# A nanobody against the RNA-binding protein KhpA

An arginine on a β-strand of the bacterial RNA-binding protein KhpA lay at the heart of this site, ringed by side chains from the starting nanobody. Every structure and every effect on binding described here was computed, and none was measured.

Target sequence: MTTTSSGLVTMLETLVKAFVDHPDSVQASEGSRLDALVVELKVDPEDLGRVIGRQGRTARALRTLVGLAGQKTGKRIILQILE

Starting nanobody: QVQLQESGGGLVQAGGSLRLSCAASGSIFGIIDEGWYRQAPGKQRELVAAISSDGNILYANSVKGRFTISRDNAANTVYLQMNSLKPEDTAVYYCNVYIERRGLTAHEYWGQGTQVTVSS

Backbone model:
């Protein structure tokens, strides 16, 4: 799947929409910078706490999954959760 | 705030070794990804090596087998062991770290740079 959103972006959006209160506000995008693939995730401000999770546990799980899914690119994979 | 302290650069003869260190300090919740870039005069900054929090490691083709990236999580320090150095490795080396602060968004930080000069 190759659009302005990659399969990585689609996977992330689908997953996050499943557990937030405002799924229509979930937006993910990707860009390249200095041999890194930076994935940006934006959610409704009311859902930010849910996406981050207690002591950041949910965010770290998301970063692990995004990193795993992006391994084939051969690039650094960075998830940015936007406020 | 987060600060990066780079060390380990210098002048070395071809075939020699250096070990670069990059220690992170300040308000750190977790380190997401750590890397080394280098920039020779008149060239663009290029990735040399990176290591992610889950242990995935990347190297530039030009340094594979000669350089080793590693991390000391207790010290929030990433290392670049540079063996079999060549004059072509001469550059300013920069530490680049993505750090999660207090469970929030990842933030990118750059070190000040350390000069590595390899004489023939």
């Amino acid at each position: 799947m190759t659009t302005t959103s990659s399969g990585l972006v689609t996977m992330l959006e689908t997953l996050v929409k499943a557990f937030v209160d405002h799924p229509d506000s979930v937006q993910a995008s990707e860009g390249s910078r200095l041999d890194a693939l930076v994935v940006e995730l934006k959610v409704d401000p009311e859902d930010l706490g849910r996406v981050i999770g207690r002591q950041g546990r949910t965010a770290r799980a998301l970063r692990t999954l995004v990193g795993l899914a992006g391994q084939k690119t051969g690039k650094r994979i960075i998830l940015q959760i936007l406020e | 705030q987060v600060q990066l302290q780079e060390s380990g650069g210098g002048l070395v003869q071809a075939g020699g070794s250096l070990r670069l260190s990059c220690a992170a300090s300040g308000s750190i919740f977790g380190i997401i990804d750590e890397g080394w870039y280098r920039q020779a005069p008149g060239k663009q900054r290029e990735l040399v090596a990176a290591i992610s929090s889950d242990g995935n490691i990347l190297y530039a083709n030009s340094v594979k087998g000669r350089f080793t990236i590693s991390r000391d999580n207790a010290a929030n320090t990433v290392y670049l062991q540079m063996n079999s150095l060549k004059p072509e490795d001469t550059a300013v080396y920069y530490c680049n770290v993505y750090i999660e602060r207090r469970g929030l968004t990842a933030h990118e930080y750059w070190g000040q740079g350390t000069q590595v000069t390899v004489s023939s």

Numbering is sequential along each chain, with no antibody scheme applied. That arginine, target R76, was contacted by binder D33, Y37, L47, A50, L58, N96 and Y98. CDR3 also reached a helix carrying target I52 and another carrying R63. Each mutant was compared with the parent sequence, meaning the best design up to that point.

## 1. L104S

Versus the parent sequence, L104S was predicted to bind about equally well. Binder L104, in CDR3, rested against target I52 and hydrogen-bonded to R63 through its backbone. Serine kept both interactions, so the leucine side chain seemed to add little in this pose. The swap was not kept.

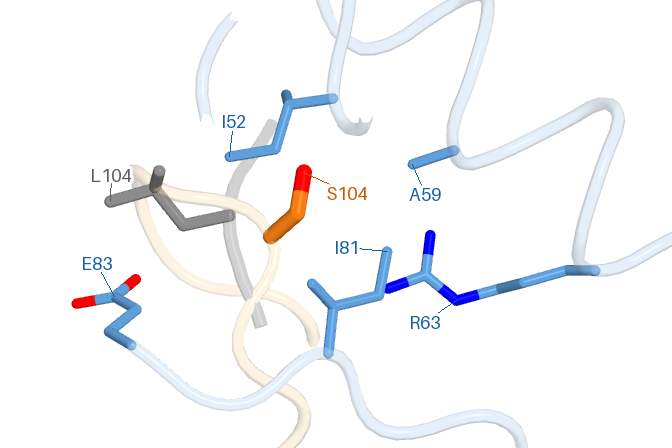
L104S near target I52, A59 and R63, with the old side chain gray, the new one orange and target residues blue. Throughout, dashed lines are the polar contacts of just the one model drawn; a bond that most other predictions lack is treated as absent in the text.

## 2. E100K

Bearing E100K, the binder was expected to bind far less strongly. E100, in CDR3, had formed a salt bridge with target R63, and the mutant could not be placed reliably. Lysine probably turned that attraction into repulsion.

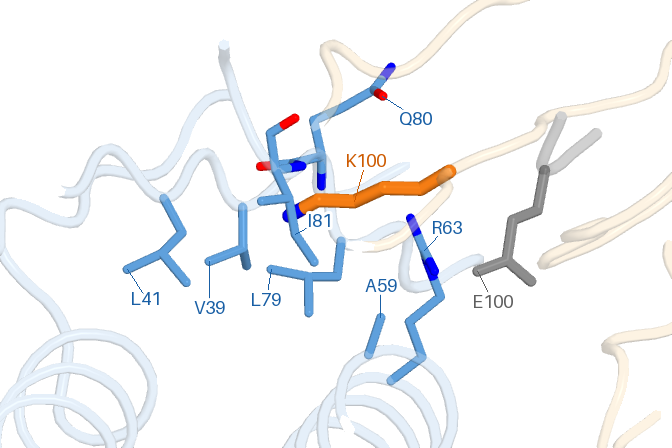
E100K laid onto the parent's pose, near target A59, R63 and L79.

## 3. S52D+T105Y

The prediction classed S52D+T105Y as affinity-enhancing. In CDR3, T105 had only grazed target I81, L82 and E83, whereas tyrosine lay against Q80 and L82 and made a backbone-to-backbone hydrogen bond with I81. Binder position 52, in CDR2, had no consistent contact before or after. The contacts pointed to the tyrosine, although neither swap was tested alone. Both entered the parent sequence.

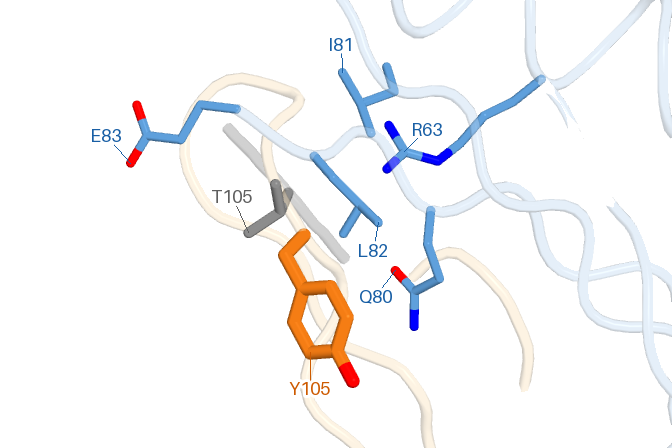
T105Y beside target Q80, I81 and L82.

## 4. N96Q+G103Q

Against the new parent, N96Q+G103Q was modelled as binding far worse. Binder N96, at the base of CDR3, had held target R76 through both backbone and side-chain hydrogen bonds, and the longer glutamine lost the backbone one. Q103 gave up glycine's backbone bond to R63 and merely brushed L48 and I52. Binder D54 also left target T64, and Y105 left L82. Either swap could have been responsible.

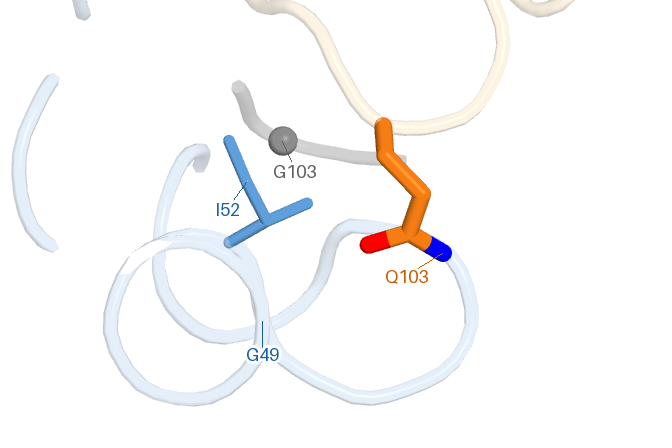
G103Q near target G49 and I52, with the old binder laid onto the new pose.

## 5. G103L+A106K

With G103L+A106K, the binder's predicted affinity fell sharply. These CDR3 positions had made backbone hydrogen bonds, G103 to target R63 and A106 to Q80, and no dependable complex emerged for the mutant. Added bulk, or a lysine near R63, may have unseated the loop.

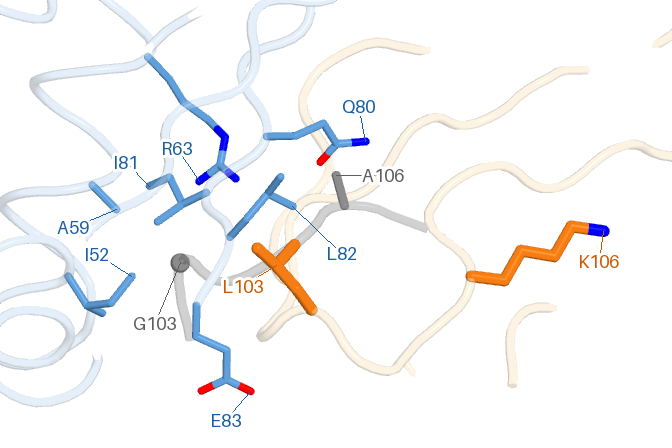
G103L+A106K laid onto the parent's pose, near target I52, R63 and Q80.

## 6. G35R+L104R

G35R+L104R registered as strongly affinity-reducing in the prediction. Binder G35, in CDR1, had sat just within reach of target R76, while L104 touched L48 and I52 and bonded to R63 through its backbone. The mutant's placement was uncertain. Each swap put a long, positive side chain near a target arginine, which could explain the loss.

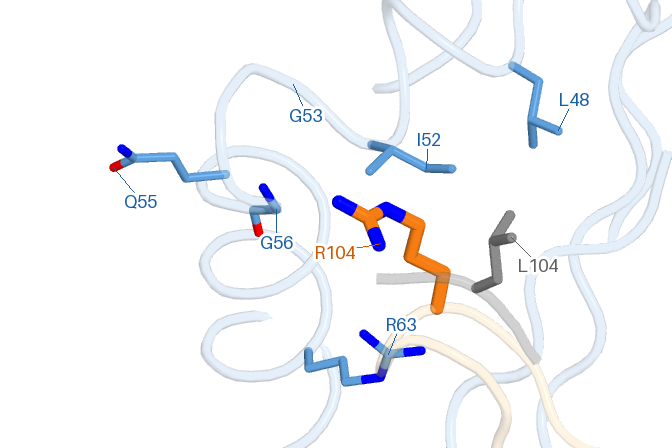
L104R near target L48, I52 and R63.

## 7. Y105H+A106D

Relative to the parent sequence, Y105H+A106D was predicted to bind worse. Histidine kept tyrosine's contact with target L82 but lost Q80 and the backbone bond to I81. D106 still touched Q80, without alanine's backbone bond, and formed a salt bridge with R63, as did binder E100. Meanwhile G103 lost its bond to R63 and L104 left I52. The new charge pairs apparently could not make up for the lost backbone bonds and packing.

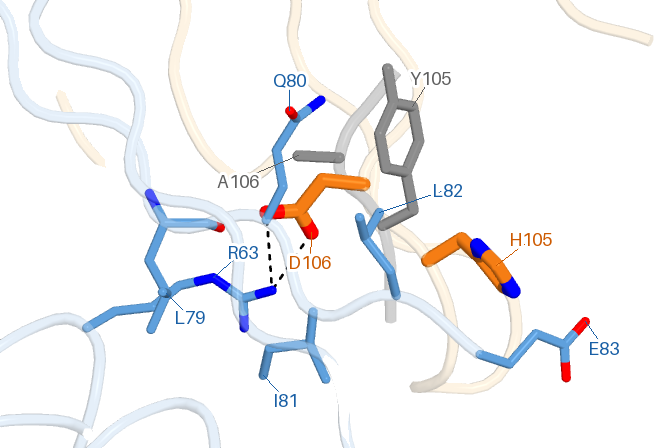
Y105H+A106D near target R63, Q80, I81 and L82.

## 8. Y98D

Carrying Y98D, the binder was computed to bind far more weakly. The ring of Y98, in CDR3, had lain across target R76 and I78, and with aspartate no convincing binding mode was found. An acid might seem a natural partner for R76, but it could hardly replace a broad surface covering both an arginine and an isoleucine.

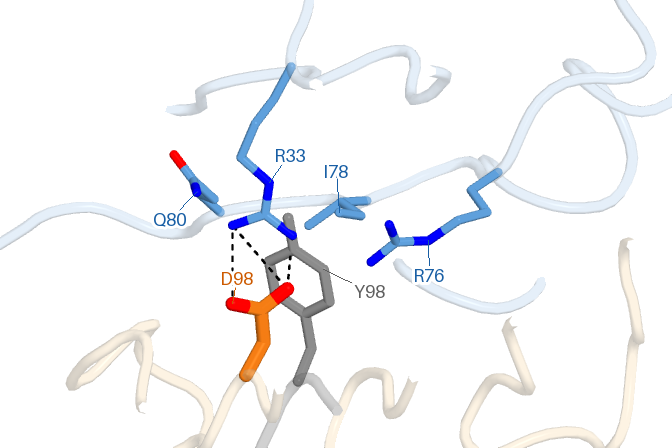
Y98D near target R33, R76 and I78.

## 9. Y98R

The predicted effect of Y98R was a large drop in affinity. The same ring contacts with target R76 and I78 were at stake, and the complex was again poorly defined. Since both charges fared badly, the likeliest common cause was removal of the aromatic ring.

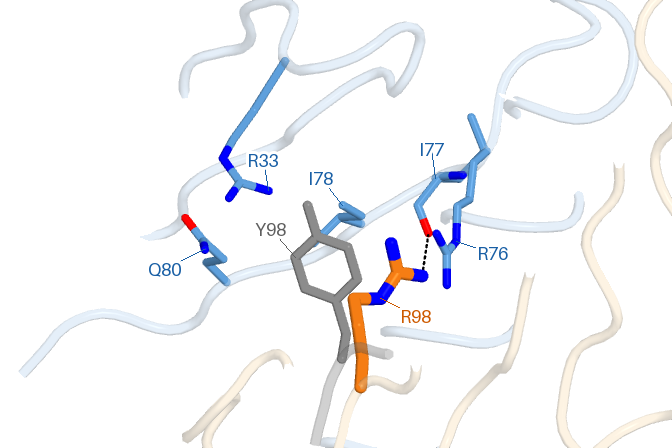
Y98R near target R33, R76, I78 and Q80.

## 10. G103R

Versus the parent sequence, G103R was predicted to bind better. Glycine had offered a backbone bond to target R63. Arginine instead ran along L48, hydrogen-bonded to the backbone of P45 and formed a salt bridge with E83, using both its aliphatic stem and its charged tip.

The pose shifted too. Binder D33 and the previously idle D52 now formed salt bridges with target R63, while binder I32, D54 and L104 lost their packing against R63, T64 and I52, respectively. In this pose the ring of Y105 sat among target I52, A59, L79 and I81. The gain probably reflected this whole rearrangement, and G103R was carried forward.

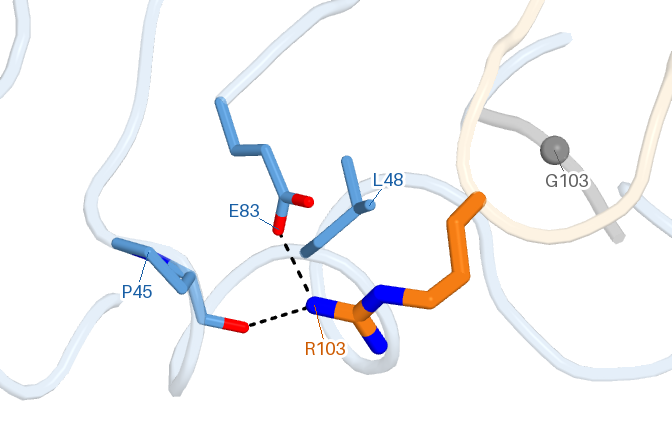
G103R with target P45, L48 and E83, the old binder laid onto the new pose.

## 11. Y98N+E100I

Bearing Y98N+E100I, the binder was expected to bind much less strongly. Y98 had covered target R76 and I78 and now also hydrogen-bonded to R33, whereas E100 only skimmed I52 and G56. The mutant found no reliable position. Loss of the ring fitted the earlier results at 98, though the isoleucine may have contributed.

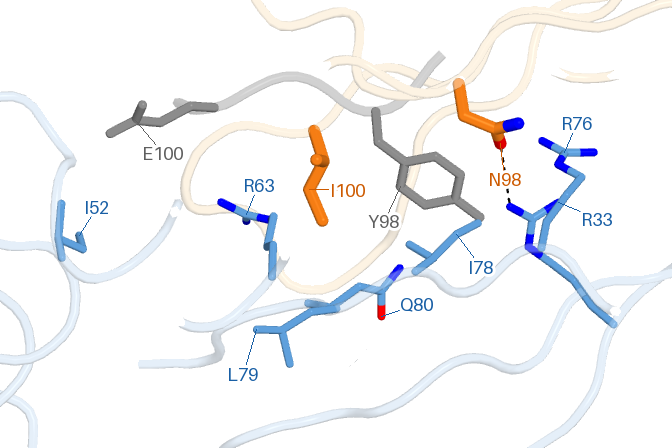
Y98N+E100I near target R33, I52, R76 and I78.

## 12. A50E+Y105L

A50E+Y105L was modelled as severely affinity-reducing. Binder A50, in CDR2, had fitted against target R76, and Y105 had occupied the hydrophobic patch while bonding to the I81 backbone. No trustworthy complex was obtained. Glutamate may have crowded R76 despite its complementary charge, or leucine may have filled the patch poorly.

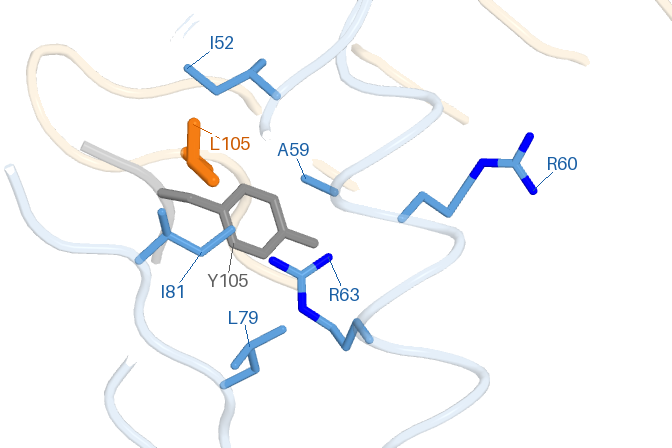
Y105L near target I52, A59, L79 and I81.

## 13. E100I+Y105F

Compared with the parent sequence, E100I+Y105F was predicted to bind worse. Position 100 remained marginal, now grazing target R63. Phenylalanine lay against Q80 and L82, away from tyrosine's patch and without the I81 backbone bond. Binder D33 and D52 lost their salt bridges to R63, while I32 and L104 regained earlier contacts. The tyrosine hydroxyl may have helped to seat the ring, but the second swap left that uncertain.

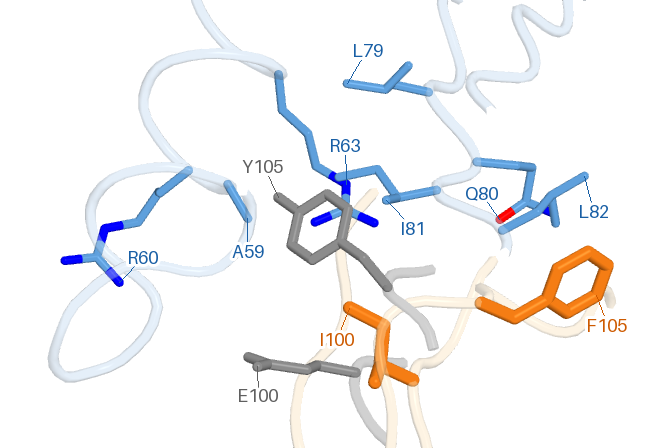
E100I+Y105F near target R63, Q80, I81 and L82.

## 14. D52G+Y105W

With D52G+Y105W, the binder was computed to bind far less strongly. Glycine removed binder D52's salt bridge and packing with target R63. Tryptophan touched only L82, giving up the hydrophobic patch and the I81 bond. Binder D33 also let go of R63, and hydrogen bonds from L47 to target D35 and from D54 to T64 disappeared. A restored salt bridge between E100 and R63 apparently did not compensate.

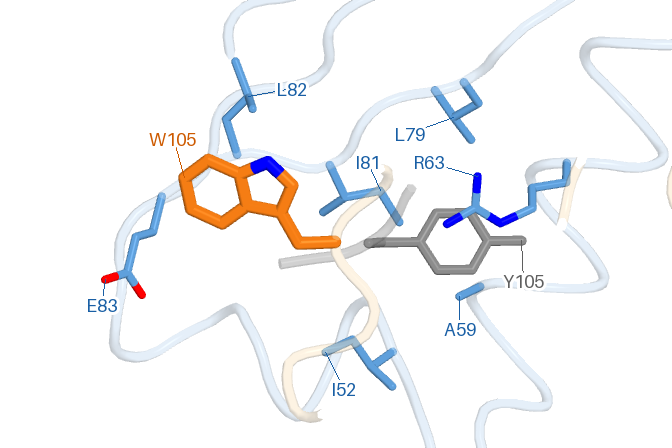
Y105W near target I52, A59, I81 and L82.

## 15. R103P+L104D

The prediction marked R103P+L104D as affinity-reducing. Proline touched target I52 but surrendered arginine's contacts with P45, L48 and E83. D104 traded leucine's contact with L82 for one with I52 and a backbone bond to I81. The pose shifted, and binder E100 paired with target R63 as D33 lost its salt bridge there. This was consistent with R103 having stabilized the parent's arrangement.

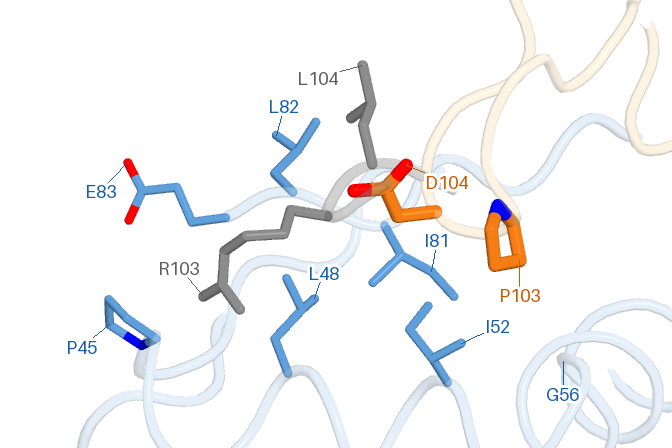
R103P+L104D near target P45, L48, I52, I81 and E83.

## 16. E34K+E100Q

Versus the parent sequence, E34K+E100Q was predicted to bind far worse. Binder E34, in CDR1, had only fleeting contact with target R76, as E100 did with I52 and G56, yet the mutant could not be positioned with confidence. The contacts did not explain this. Removing acids and adding a lysine opposite an arginine-rich surface was one possible cause.

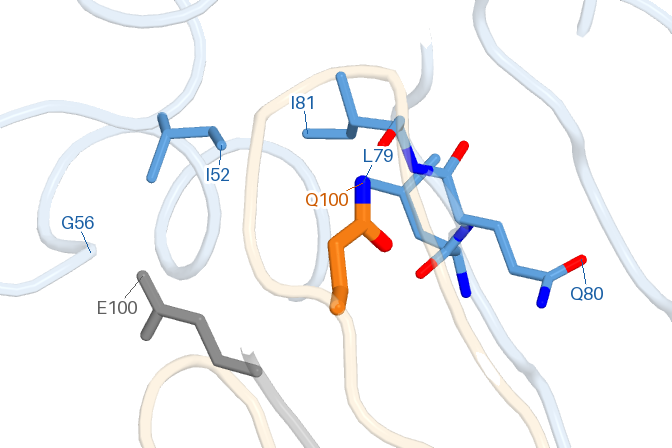
E100Q laid onto the parent's pose, near target I52, G56 and L79.

## 17. N96H

Bearing N96H, the binder was expected to lose much of its affinity. Asparagine had secured target R76 through backbone and side chain, and histidine left the binding mode unresolved. Taken with the glutamine mutant, this suggested a need for a short amide of just the right reach.

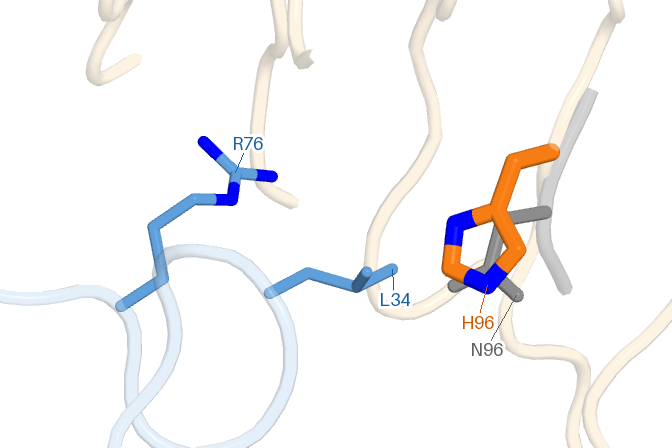
N96H beside target L34 and R76.

## 18. E34V+A106G

E34V+A106G came out as affinity-enhancing in the prediction. V34 remained at the fringe of target R76. G106 kept the backbone bond to Q80 but lost alanine's packing there, and binder Y98 gained contact with Q80, perhaps using the freed space. Binder D33 lost its salt bridge to R76, L58 left target G74, and L104 left L82. The contacts did not clearly account for the gain, and neither swap was isolated. Both were kept.

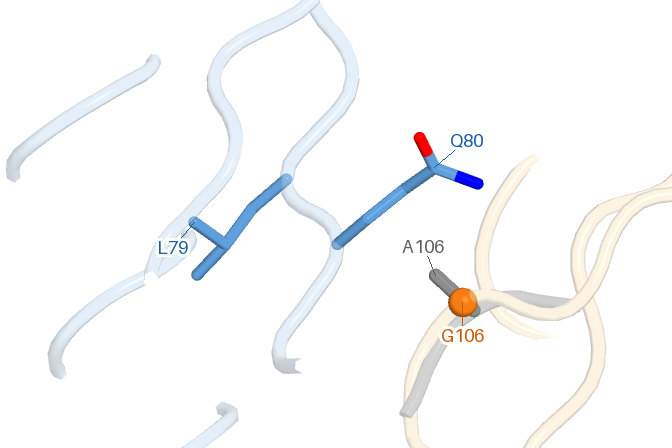
A106G beside target L79 and Q80.

## What KhpA wants from a binder

The best design was E34V+S52D+G103R+T105Y+A106G, which had a confidently modelled interface and was predicted to bind far better than the start.

Final nanobody: QVQLQESGGGLVQAGGSLRLSCAASGSIFGIIDVGWYRQAPGKQRELVAAIDSDGNILYANSVKGRFTISRDNAANTVYLQMNSLKPEDTAVYYCNVYIERRRLYGHEYWGQGTQVTVSS

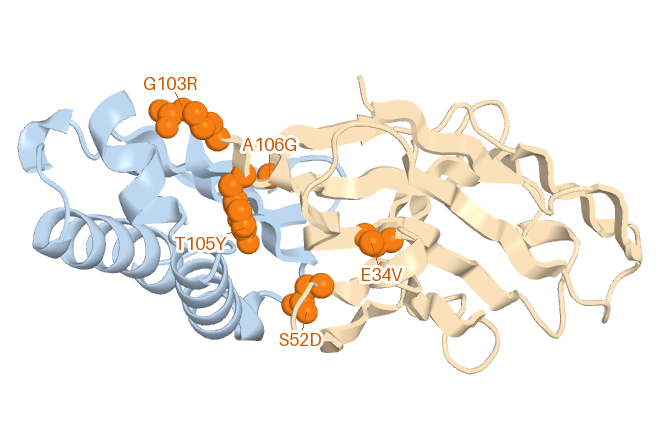
The final complex, with the target pale blue, the binder pale orange and side chains that differ from the start shown as orange spheres.

Around target R76 and I78, the predictions favored a close fit, with the ring of binder Y98 and the short amide of N96. Binder Y37, L47 and W110 held the neighboring L34 and D35 loop, and E108 paired with R33, though these were never varied.

Target R63 was best met by acids, finally binder D33 and D52. Arginine suited binder position 103, where it could reach target P45, L48 and E83. Tyrosine was preferred at 105, covering I52, A59, L79 and I81, with backbone bonds from 105 and a small residue at 106 gripping the target's strand.

The predictions argued against replacing Y98 or N96, and against lysine at 100 when that position faced R63. On the weaker evidence of paired swaps, they also disfavored replacing Y105, enlarging A50, or placing positive charge at binder 34, 35, 104 or 106.